A histidine at the end of a helix marks this site on 4a-hydroxytetrahydrobiopterin dehydratase from Celerinatantimonas. The binder is an antibody Fv, numbered sequentially along each chain. Every structure and outcome here comes from computation, and none was measured.

Target: MAKNEQIKANALDQSQISQLLSHLDHWQLQQVDNASRLVKKYRCTQFADAMLLANQIANMAQLENHHPRLTIQSQWVQVVWWSESCQGLTEMDFIMAARCDELAERNVG

Starting antibody: VH: EVQLVESGGGLVQPGGSLRLSCAASGFTFSGNYMHWVRQAPGKGLEWVASINLLSGSTSYADSVKGRFTISADTSKNTAYLQMNSLRAEDTAVYYCARRRIKIVDGGIYAVMAYWGQGTLVTVSS VL: DIQMTQSPSSLSASVGDRVTITCRASQSIDRYLAWYQQKPGSAPSLLIYSASTLQSGVPSRFSGSRSGTDFTLTISSLQPEDFATYYCQQSYHGSLWTFGQGTKVEIK

A model of the two together, with the target as the first chain:
């Protein structure tokens, strides 16, 4: 109860989402049960590269205590961000999306 | 290294057309926007057009709407600016630019981090 | 339509001078403001983003600040390589960008 009161944020409205999304590359909105999620699929050369990226995202998510859905296949990893506490998107979801892009850029070299 | 190379500038008469190209290299393909910014001789910078490389969505400055069309070929990492019905006031150096997303505590910020050397368009009788 | 009003349009200064350049946005743009430097014959280069964050490699004599819709670029001790034209640029929406008209910094 008390631990969530200071970290709970209101879900962003559509105007705020549109403004923040304009500052991301290749992220898209997905509607799930009337709640928006941020989705991106990263193309990878081989499965080992996909697993490496997924592990780096997982480690970063653990450090930030904010976790995505990850789906890994032979030549891609899909990343989905949303905020469970407000059943929508917060600024943290957009920051985490951008950090994923930084990780993906570093790995490609 | 990151490189942007504009081409296609030149001398054209009022009412004429010209097509500019902006080829990018040295990037991982992470950005989803290409931009054109122009600078008339002795004047300041004016944003002209942007394209979202993923969705194809475009935006234009009022001064060029209906006359200029931005497009891209993502397989070639190249953007284009088709300029029609050119006027003397379109005379400028045309830069292409690509954004990067900067992360600072509390937000994300797109900035024009990469610029080409520019290509001169002169519209004169 | 977000307009950026930059002042002064030009100034003369000596090496070692403190230089201040301002931009005013026509509406709130939060911290979505960047500063660029342009030397003659060259494309602009990024100096500051998010109103006050220095781009990598930019000397610490450059600083930016924000008060509401008023933004300031300061050069604490002008160097010979700092004689250039400076532009502010808003990026509130990532695809609809507006530049200030520029400030030319010249040798006194």
């Amino acid at each position: 109860m008390a631990k969530n009161e200071q970290i709970k944020a209101n879900a962003l409205d559509q105007s705020q989402i549109s403004q923040l999304l304009s500052h991301l590359d290749h992220w898209q909105l997905q509607q799930v049960d009337n709640a928006s999620r941020l989705v991106k699929k990263y193309r990878c050369t081989q499965f080992a590269d996909a697993m490496l990226l997924a592990n780096q995202i997982a480690n970063m998510a653990q450090l930030e205590n904010h976790h995505p859905r990850l789906t890994i296949q032979s030549q891609w990893v899909q990343v989905v961000w949303w905020s469970e506490s407000c059943q929508g998107l917060t600024e943290m979801d957009f920051i985490m999306a951008a950090r994923c892009d930084e990780l993906a850029e570093r790995n490609v070299g | 290294e990151v490189q942007l190379v504009e081409s296609g500038g030149g001398l054209v008469q009022p009412g004429g057309s010209l097509r500019l190209s902006c080829a990018a290299s040295g990037f991982t393909f992470s950005g989803n926007y290409m931009h054109w910014v122009r600078q008339a001789p002795g004047k300041g910078l004016e944003w002209v057009a942007s394209i979202n490389l993923l969705s194809g969505s475009t935006s234009y400055a009022d001064s060029v709407k209906g006359r200029f069309t931005i497009s891209a070929d993502t397989s070639k990492n190249t953007a284009y600016l088709q300029m029609n019905s050119l006027r003397a006031e379109d005379t400028a150096v045309y830069y292409c630019a690509r954004r990067r997303i900067k992360i600072v505590d509390g937000g994300i910020y797109a900035v024009m981090a990469y610029w080409g050397q520019g290509t001169l368009v002169t519209v004169s009788s | 339509d977000i307009q950026m009003t930059q002042s002064p349009s030009s100034l003369s200064a000596s090496v070692g001078d403190r230089v201040t350049i301002t931009c005013r946005a026509s509406q709130s743009i939060d911290r979505y403001l960047a500063w660029y430097q342009q030397k003659p014959g060259s494309a602009p280069s990024l100096l500051i983003y998010s109103a006050s964050t220095l781009q990598s490699g930019v000397p610490s004599r450059f600083s930016g600040s924000r008060s509401g819709t008023d933004f300031t670029l300061t050069i604490s001790s002008l160097q010979p390589e700092d004689f250039a034209t400076y532009y502010c640029q808003q990026s509130y929406h990532g695809s609809l960008w507006t530049f200030g008209q520029g400030t030319k910094v010249e040798i006194k």

That histidine, target His23, sits between CDR-H3 and the light-chain loops. Each design is compared with the reference, the best so far, which is initially the starting antibody.

Problem: Heavy-chain Tyr33 grazes target Ser22 and Asp25, while light-chain Tyr32 hydrogen-bonds to target Gln19 and rests against His23. Do lysine in place of Tyr33 and histidine in place of Tyr32 improve or worsen predicted binding?

Solution: They worsen it. Lysine stays peripheral, and histidine keeps target Gln19 but loses His23, perhaps because its ring is smaller.

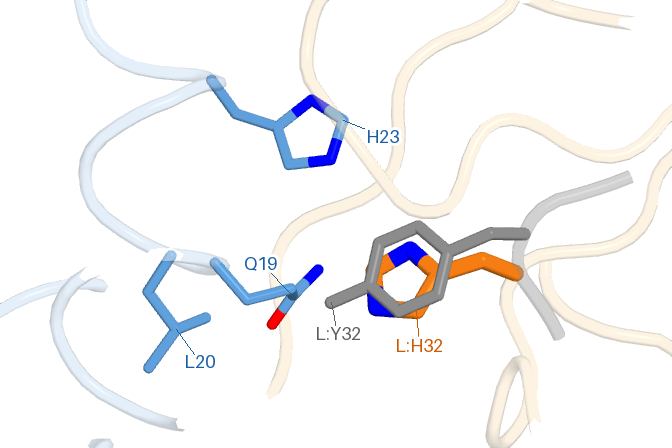
Histidine (orange) in place of light-chain Tyr32 (gray), with target Gln19, Leu20 and His23 (blue). In every panel, a dashed line is a polar contact in that particular model; some don't hold up in repeat predictions, and the text doesn't count them.

Problem: Heavy-chain Asn52 in CDR-H2 has no stable contact, and Gly106 in CDR-H3 skims target Glu91 and Ile95. Are aspartate in place of Asn52 and serine in place of Gly106 predicted to be favourable?

Solution: Yes, highly favourable, and this becomes the reference. Aspartate hydrogen-bonds to target His26, and heavy-chain Arg98 gains a salt bridge to target Glu105. Serine stays marginal, so aspartate seems the likelier cause, though neither mutation is tested alone.

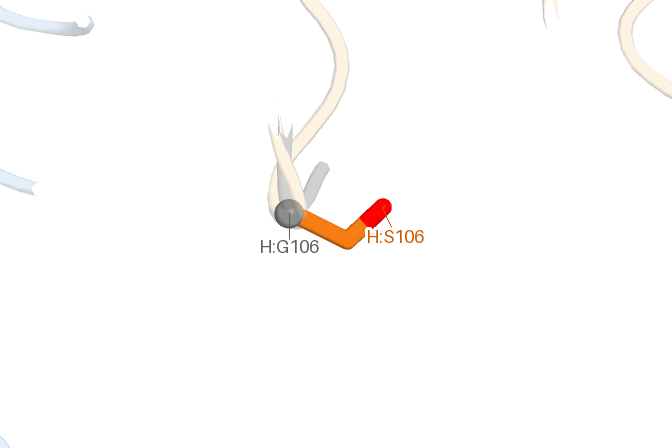
Serine in place of heavy-chain Gly106, with no target residue near enough to draw.

Problem: Heavy-chain Thr28 brushes target Val108, heavy-chain Ile101 contacts target His23, and light-chain Tyr32 holds target Gln19 and His23. Which way does predicted binding move with isoleucine in place of Thr28, histidine in place of Ile101 and asparagine in place of Tyr32?

Solution: Sharply downward. The new isoleucine settles against target Val108 and histidine bonds to target Ala98's backbone, but asparagine hardly reaches Tyr32's former partners. Losing the ring may outweigh those gains.

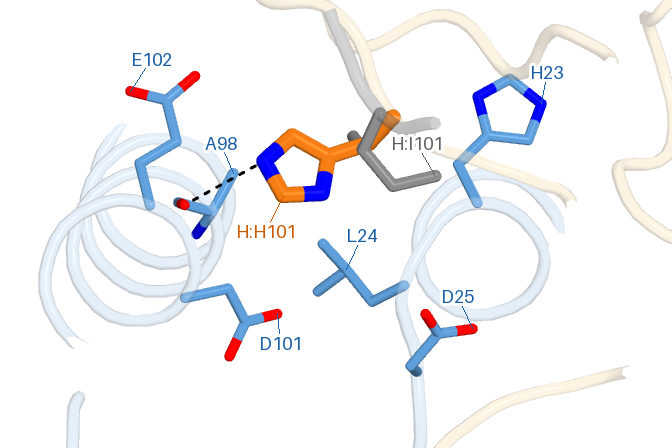
Histidine in place of heavy-chain Ile101, with target His23, Ala98 and Asp101.

Problem: Heavy-chain Leu54 lies against target His26, and light-chain Ser91's backbone bonds to target His23. Do tryptophan in place of Leu54 and tyrosine in place of Ser91 give the target a stronger predicted partner?

Solution: No, an equivalent one, so the reference stays. Tryptophan keeps target His26 and tyrosine adds packing against His23. Losing heavy-chain Asp52's hydrogen bond and Arg98's salt bridge may offset this.

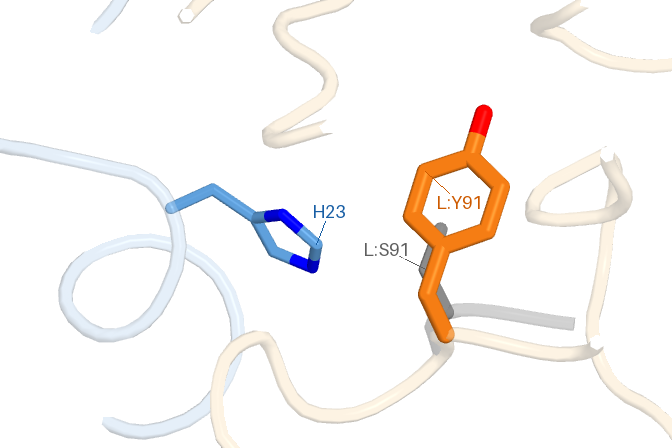
Tyrosine in place of light-chain Ser91, with target His23.

Problem: Heavy-chain Leu53 has no lasting contact, while light-chain Tyr32 and Tyr92 both engage target Gln19 and His23. Do glutamate in place of Leu53, glutamine in place of Tyr32 and histidine in place of Tyr92 compromise predicted recognition?

Solution: Yes, severely. Glutamate finds no partner, glutamine makes only glancing contact, and histidine loses the backbone bond to target Gln19. A loosened light-chain grip is a plausible cause.

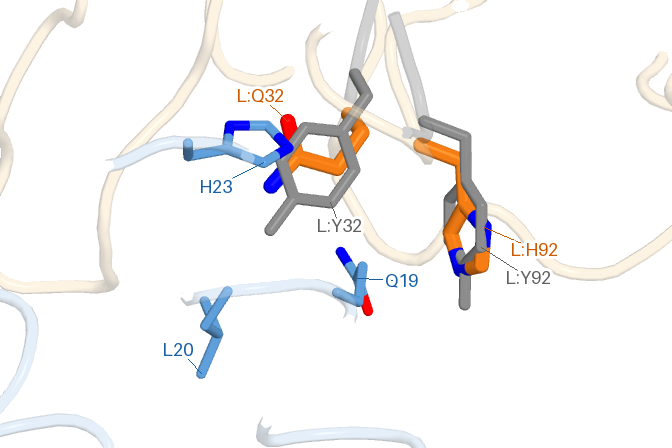
Histidine and glutamine in place of light-chain Tyr92 and Tyr32, with target Gln19 and His23.

Problem: Heavy-chain Asn32 grazes target Asp25 and His26, heavy-chain Leu54 meets target His26, and light-chain Ser91 bonds to target His23. With isoleucine in place of Asn32, proline in place of Leu54 and tryptophan in place of Ser91, should we expect improvement?

Solution: No, expect a steep decline. Isoleucine stays marginal, proline keeps target His26, and tryptophan leans on target His23, which heavy-chain Ile101 lets go. Crowding or loop strain is possible, but the contacts leave the size of the drop unexplained.

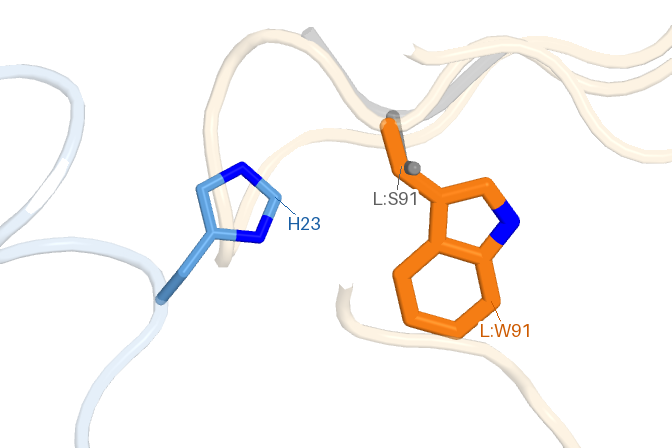
Tryptophan in place of light-chain Ser91, with target His23.

Problem: In CDR-H3, heavy-chain Ile101 rests on target His23, and heavy-chain Asp105 skims target Ile95 and Arg99. Do threonine in place of Ile101 and serine in place of Asp105 improve or worsen predicted binding?

Solution: They improve it, and both enter the reference. Threonine hydrogen-bonds to target His23's backbone, while serine remains peripheral. A small hydroxyl-bearing side chain may suit that exposed backbone better than a hydrocarbon, though the credit cannot be divided.

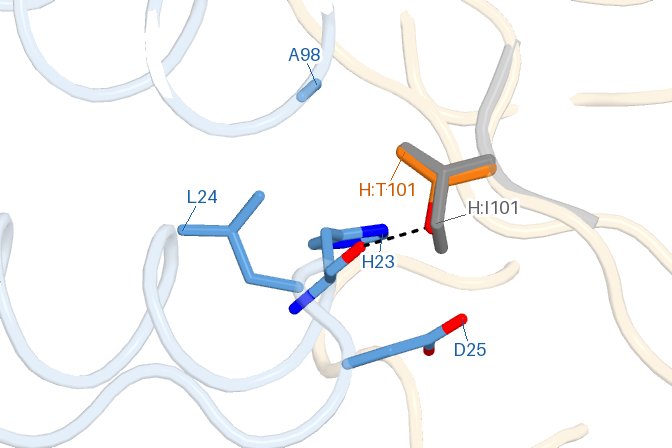
Threonine in place of heavy-chain Ile101, with target His23, Leu24 and Asp25.

Problem: Heavy-chain Arg100 forms a salt bridge with target Glu105, and light-chain Tyr32 covers target Gln19 and His23. Are asparagine in place of Arg100 and isoleucine in place of Tyr32 predicted to be favourable?

Solution: No, strongly unfavourable. Short, uncharged asparagine loses the bridge, and isoleucine scarcely reaches the target. Either loss could be responsible.

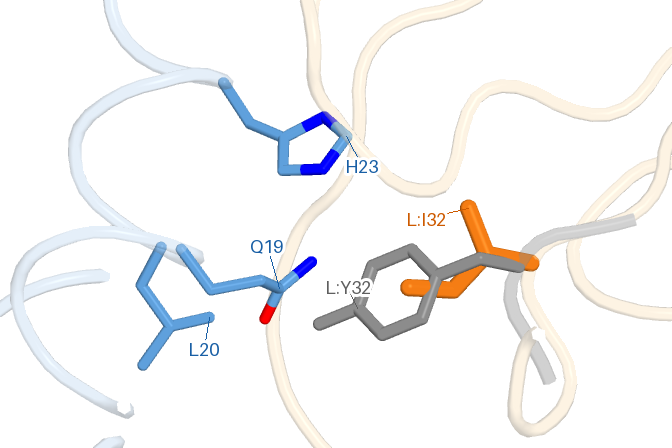
Isoleucine in place of light-chain Tyr32, with target Gln19 and His23.

Problem: Heavy-chain Leu54 touches target His26, and heavy-chain Arg100 pairs with target Glu105. Which way does predicted binding move with lysine in place of each?

Solution: It stays about flat, and neither mutation is kept. Both contacts survive, presumably because lysine offers a hydrocarbon stem at 54 and a positive charge at 100.

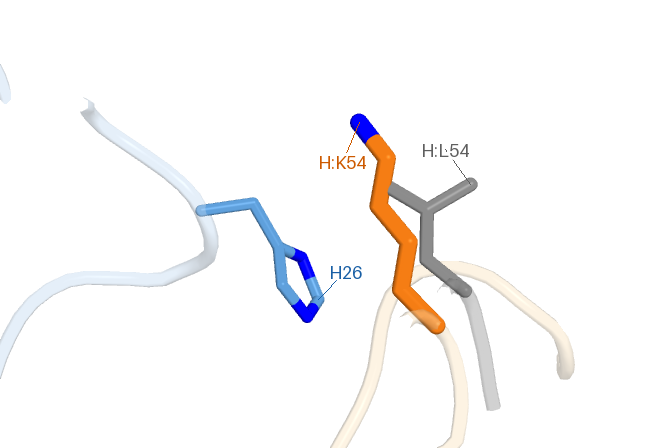
Lysine in place of heavy-chain Leu54, with target His26.

Problem: Heavy-chain Arg98 pairs with target Glu105, while heavy-chain Arg99 pairs with target Asp25 and bonds to the backbone of Ser22 and Leu24. Do asparagine in place of Arg98 and serine in place of Arg99 make a stronger predicted partner?

Solution: No, a far weaker one. No reliable complex emerges, so new contacts cannot be read. Removing these charges probably unmoors CDR-H3 from the acidic surface.

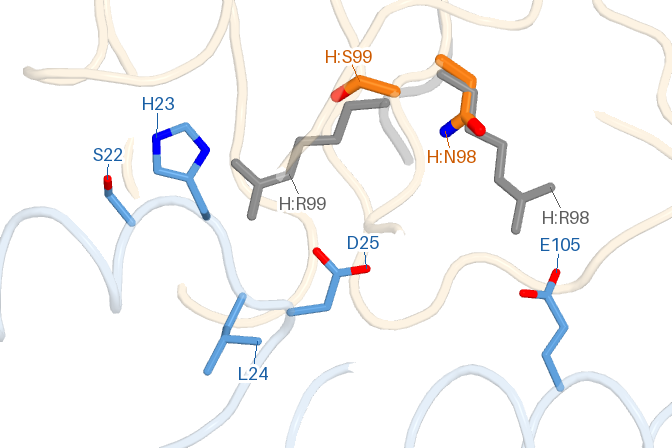
Serine and asparagine in place of heavy-chain Arg99 and Arg98, overlaid on the earlier pose, with target Asp25 and Glu105.

Problem: Heavy-chain Arg99 grips target Ser22, Leu24 and Asp25, heavy-chain Tyr109 brushes target His23, and light-chain Tyr32 holds target Gln19 and His23. Do alanine in place of Arg99, leucine in place of Tyr109 and serine in place of Tyr32 compromise predicted recognition?

Solution: Yes, badly, and again the antibody cannot be placed with confidence. Losing heavy-chain Arg99 is common to both unplaced designs, which suggests it is an anchor.

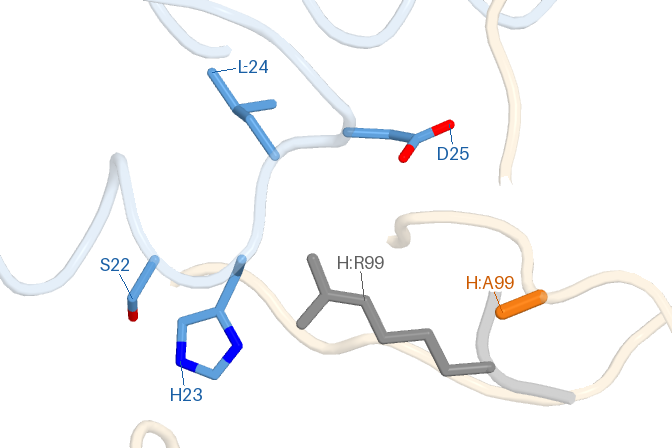
Alanine in place of heavy-chain Arg99, with target Ser22, Leu24 and Asp25.

Problem: On the heavy chain, Leu53 has no stable contact, Arg100 pairs with target Glu105, and Val104 grazes target Ile95. With threonine in place of both Leu53 and Val104, and lysine in place of Arg100, should we expect improvement?

Solution: Yes, improvement is expected, and this becomes the reference. Lysine keeps the bridge, heavy-chain Arg99 now nestles against target His23, and neither threonine adds a contact. Making exposed positions polar may help, but the contacts explain little.

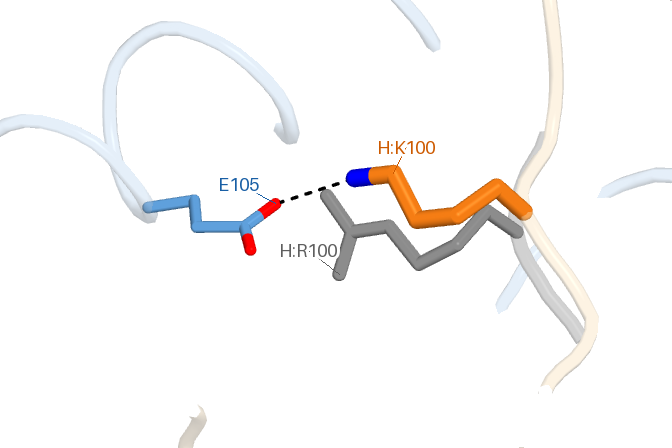
Lysine in place of heavy-chain Arg100, with target Glu105.

Problem: Heavy-chain Ser106 skims target Glu91 and Ile95. In CDR-L3, light-chain Tyr92's backbone bonds to target Gln19 and His23, and light-chain Gly94's to target Ser22. Do proline in place of both Ser106 and Gly94, and valine in place of Tyr92, improve or worsen predicted binding?

Solution: They worsen it. Valine loses the bond to target His23 and the packing against Gln19. Light-chain Pro94 touches target Ser22 and His23 but drops glycine's bond, plausibly because proline has no amide hydrogen.

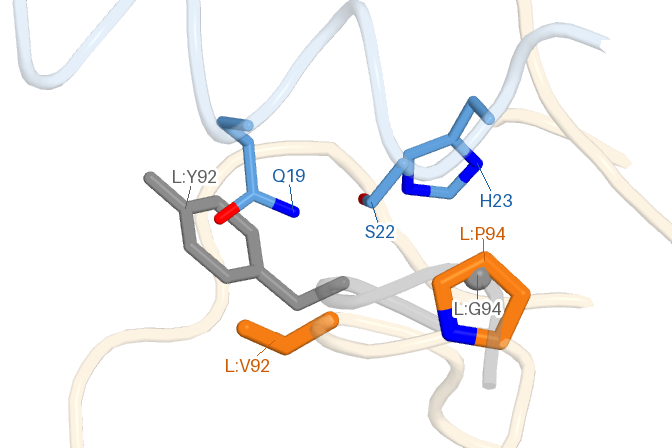
Valine and proline in place of light-chain Tyr92 and Gly94, with target Gln19, Ser22 and His23.

Problem: Heavy-chain Arg98 pairs with target Glu105, heavy-chain Ile103 lies along target Ala98, Arg99 and Glu102, and light-chain Ser91 bonds to target His23. Are tyrosine in place of Arg98, aspartate in place of Ile103 and phenylalanine in place of Ser91 predicted to be favourable?

Solution: No, very unfavourable. Tyrosine only hydrogen-bonds to target Glu105, while phenylalanine adds contact with His23. Aspartate gains a salt bridge to target Arg99 but abandons Ala98 and Glu102, apparently a poor trade.

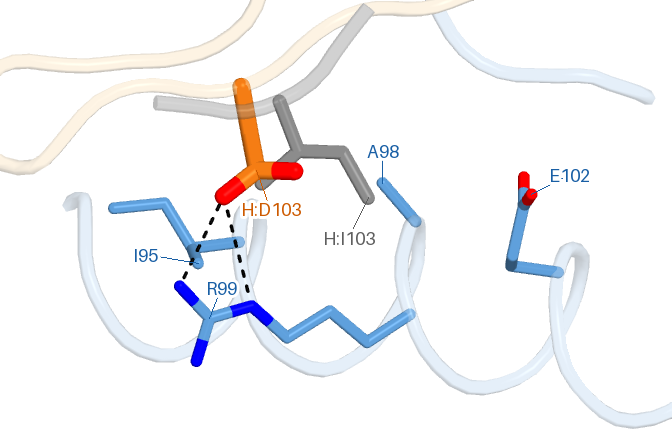
Aspartate in place of heavy-chain Ile103, with target Ile95, Ala98, Arg99 and Glu102.

Problem: Heavy-chain Leu54 meets target His26, and heavy-chain Arg99 engages target Ser22 through Asp25. Which way does predicted binding move with aspartate in place of Leu54 and tyrosine in place of Arg99?

Solution: Far downward. Aspartate still touches target His26, but tyrosine retains only the bond to target Leu24. It cannot supply arginine's charge for target Asp25, the likely cost.

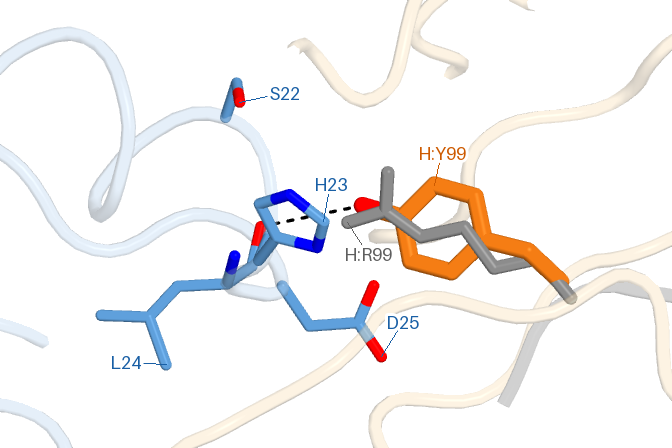
Tyrosine in place of heavy-chain Arg99, with target Ser22, Leu24 and Asp25.

Problem: Heavy-chain Ile108 sits among target His23, Leu24, Phe94 and Ile95, and light-chain Tyr92 engages target Gln19 and His23. Do tyrosine in place of Ile108 and leucine in place of Tyr92 make a stronger predicted partner?

Solution: No, a much weaker one. Leucine preserves its position's contacts, and tyrosine even adds target Ala98 and a bond to Leu20's backbone. The contacts do not explain this, though tyrosine may overfill the largely hydrophobic pocket.

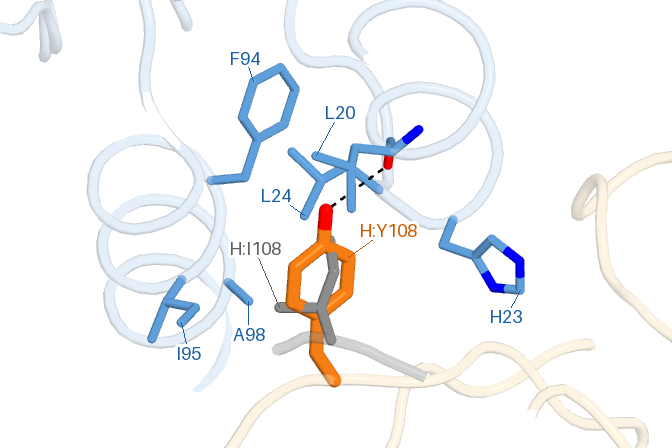
Tyrosine in place of heavy-chain Ile108, with target Leu20, His23, Leu24, Phe94 and Ile95.

Problem: Heavy-chain Leu54 touches target His26, while light-chain Tyr92 rests on target Gln19 and bonds through its backbone to Gln19 and His23. Do glutamine in place of Leu54 and phenylalanine in place of Tyr92 compromise predicted recognition?

Solution: No, it is essentially unaffected, and the reference stays. These contacts all persist, suggesting that Tyr92's hydroxyl is dispensable.

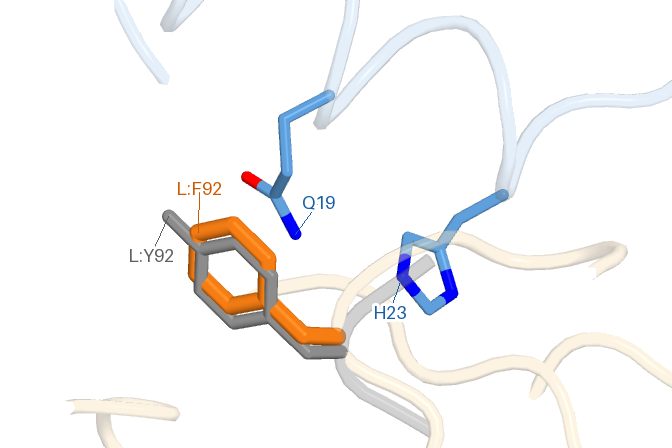
Phenylalanine in place of light-chain Tyr92, with target Gln19 and His23.

The best design carries heavy-chain Asp52, Thr53, Lys100, Thr101, Thr104, Ser105 and Ser106, with the light chain unchanged. It is predicted to bind far better than the start, with a confidently modelled interface.

Final antibody: VH: EVQLVESGGGLVQPGGSLRLSCAASGFTFSGNYMHWVRQAPGKGLEWVASIDTLSGSTSYADSVKGRFTISADTSKNTAYLQMNSLRAEDTAVYYCARRKTKITSSGIYAVMAYWGQGTLVTVSS VL: DIQMTQSPSSLSASVGDRVTITCRASQSIDRYLAWYQQKPGSAPSLLIYSASTLQSGVPSRFSGSRSGTDFTLTISSLQPEDFATYYCQQSYHGSLWTFGQGTKVEIK

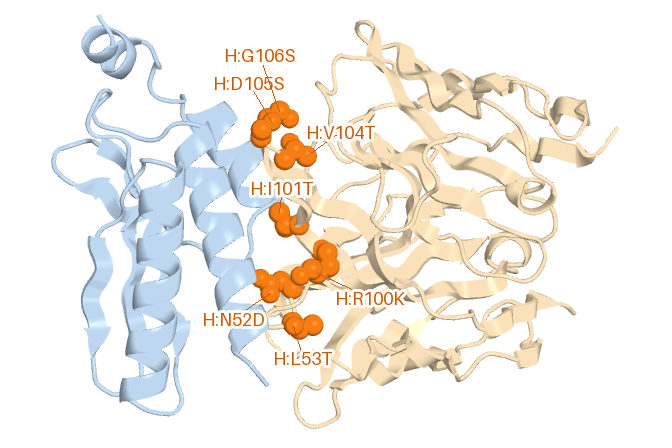
The final complex, with the target pale blue, the antibody pale orange and mutated side chains as orange spheres.

The predictions favor a binder that surrounds target His23 and bonds to the nearby backbone, using heavy-chain Arg99 and Thr101 and the CDR-L3 main chain. They favor positive charges facing the target's acids: heavy-chain Arg99 for Asp25, and heavy-chain Arg98 with lysine or arginine at 100 for Glu105. Heavy-chain Ile103 and Ile108 supply hydrophobic packing against the target's helices, and heavy-chain Asp52 suits target His26. On the light chain, tyrosine at 32 and tyrosine or phenylalanine at 92 suit target Gln19. Heavy-chain 54 tolerates several side chains.

Because mutations always come in groups, the warnings are inferences. The predictions argue against removing those positive charges, shrinking light-chain Tyr32, putting proline at light-chain 94, or making heavy-chain 103 charged or 108 bulky, even when new contacts appear.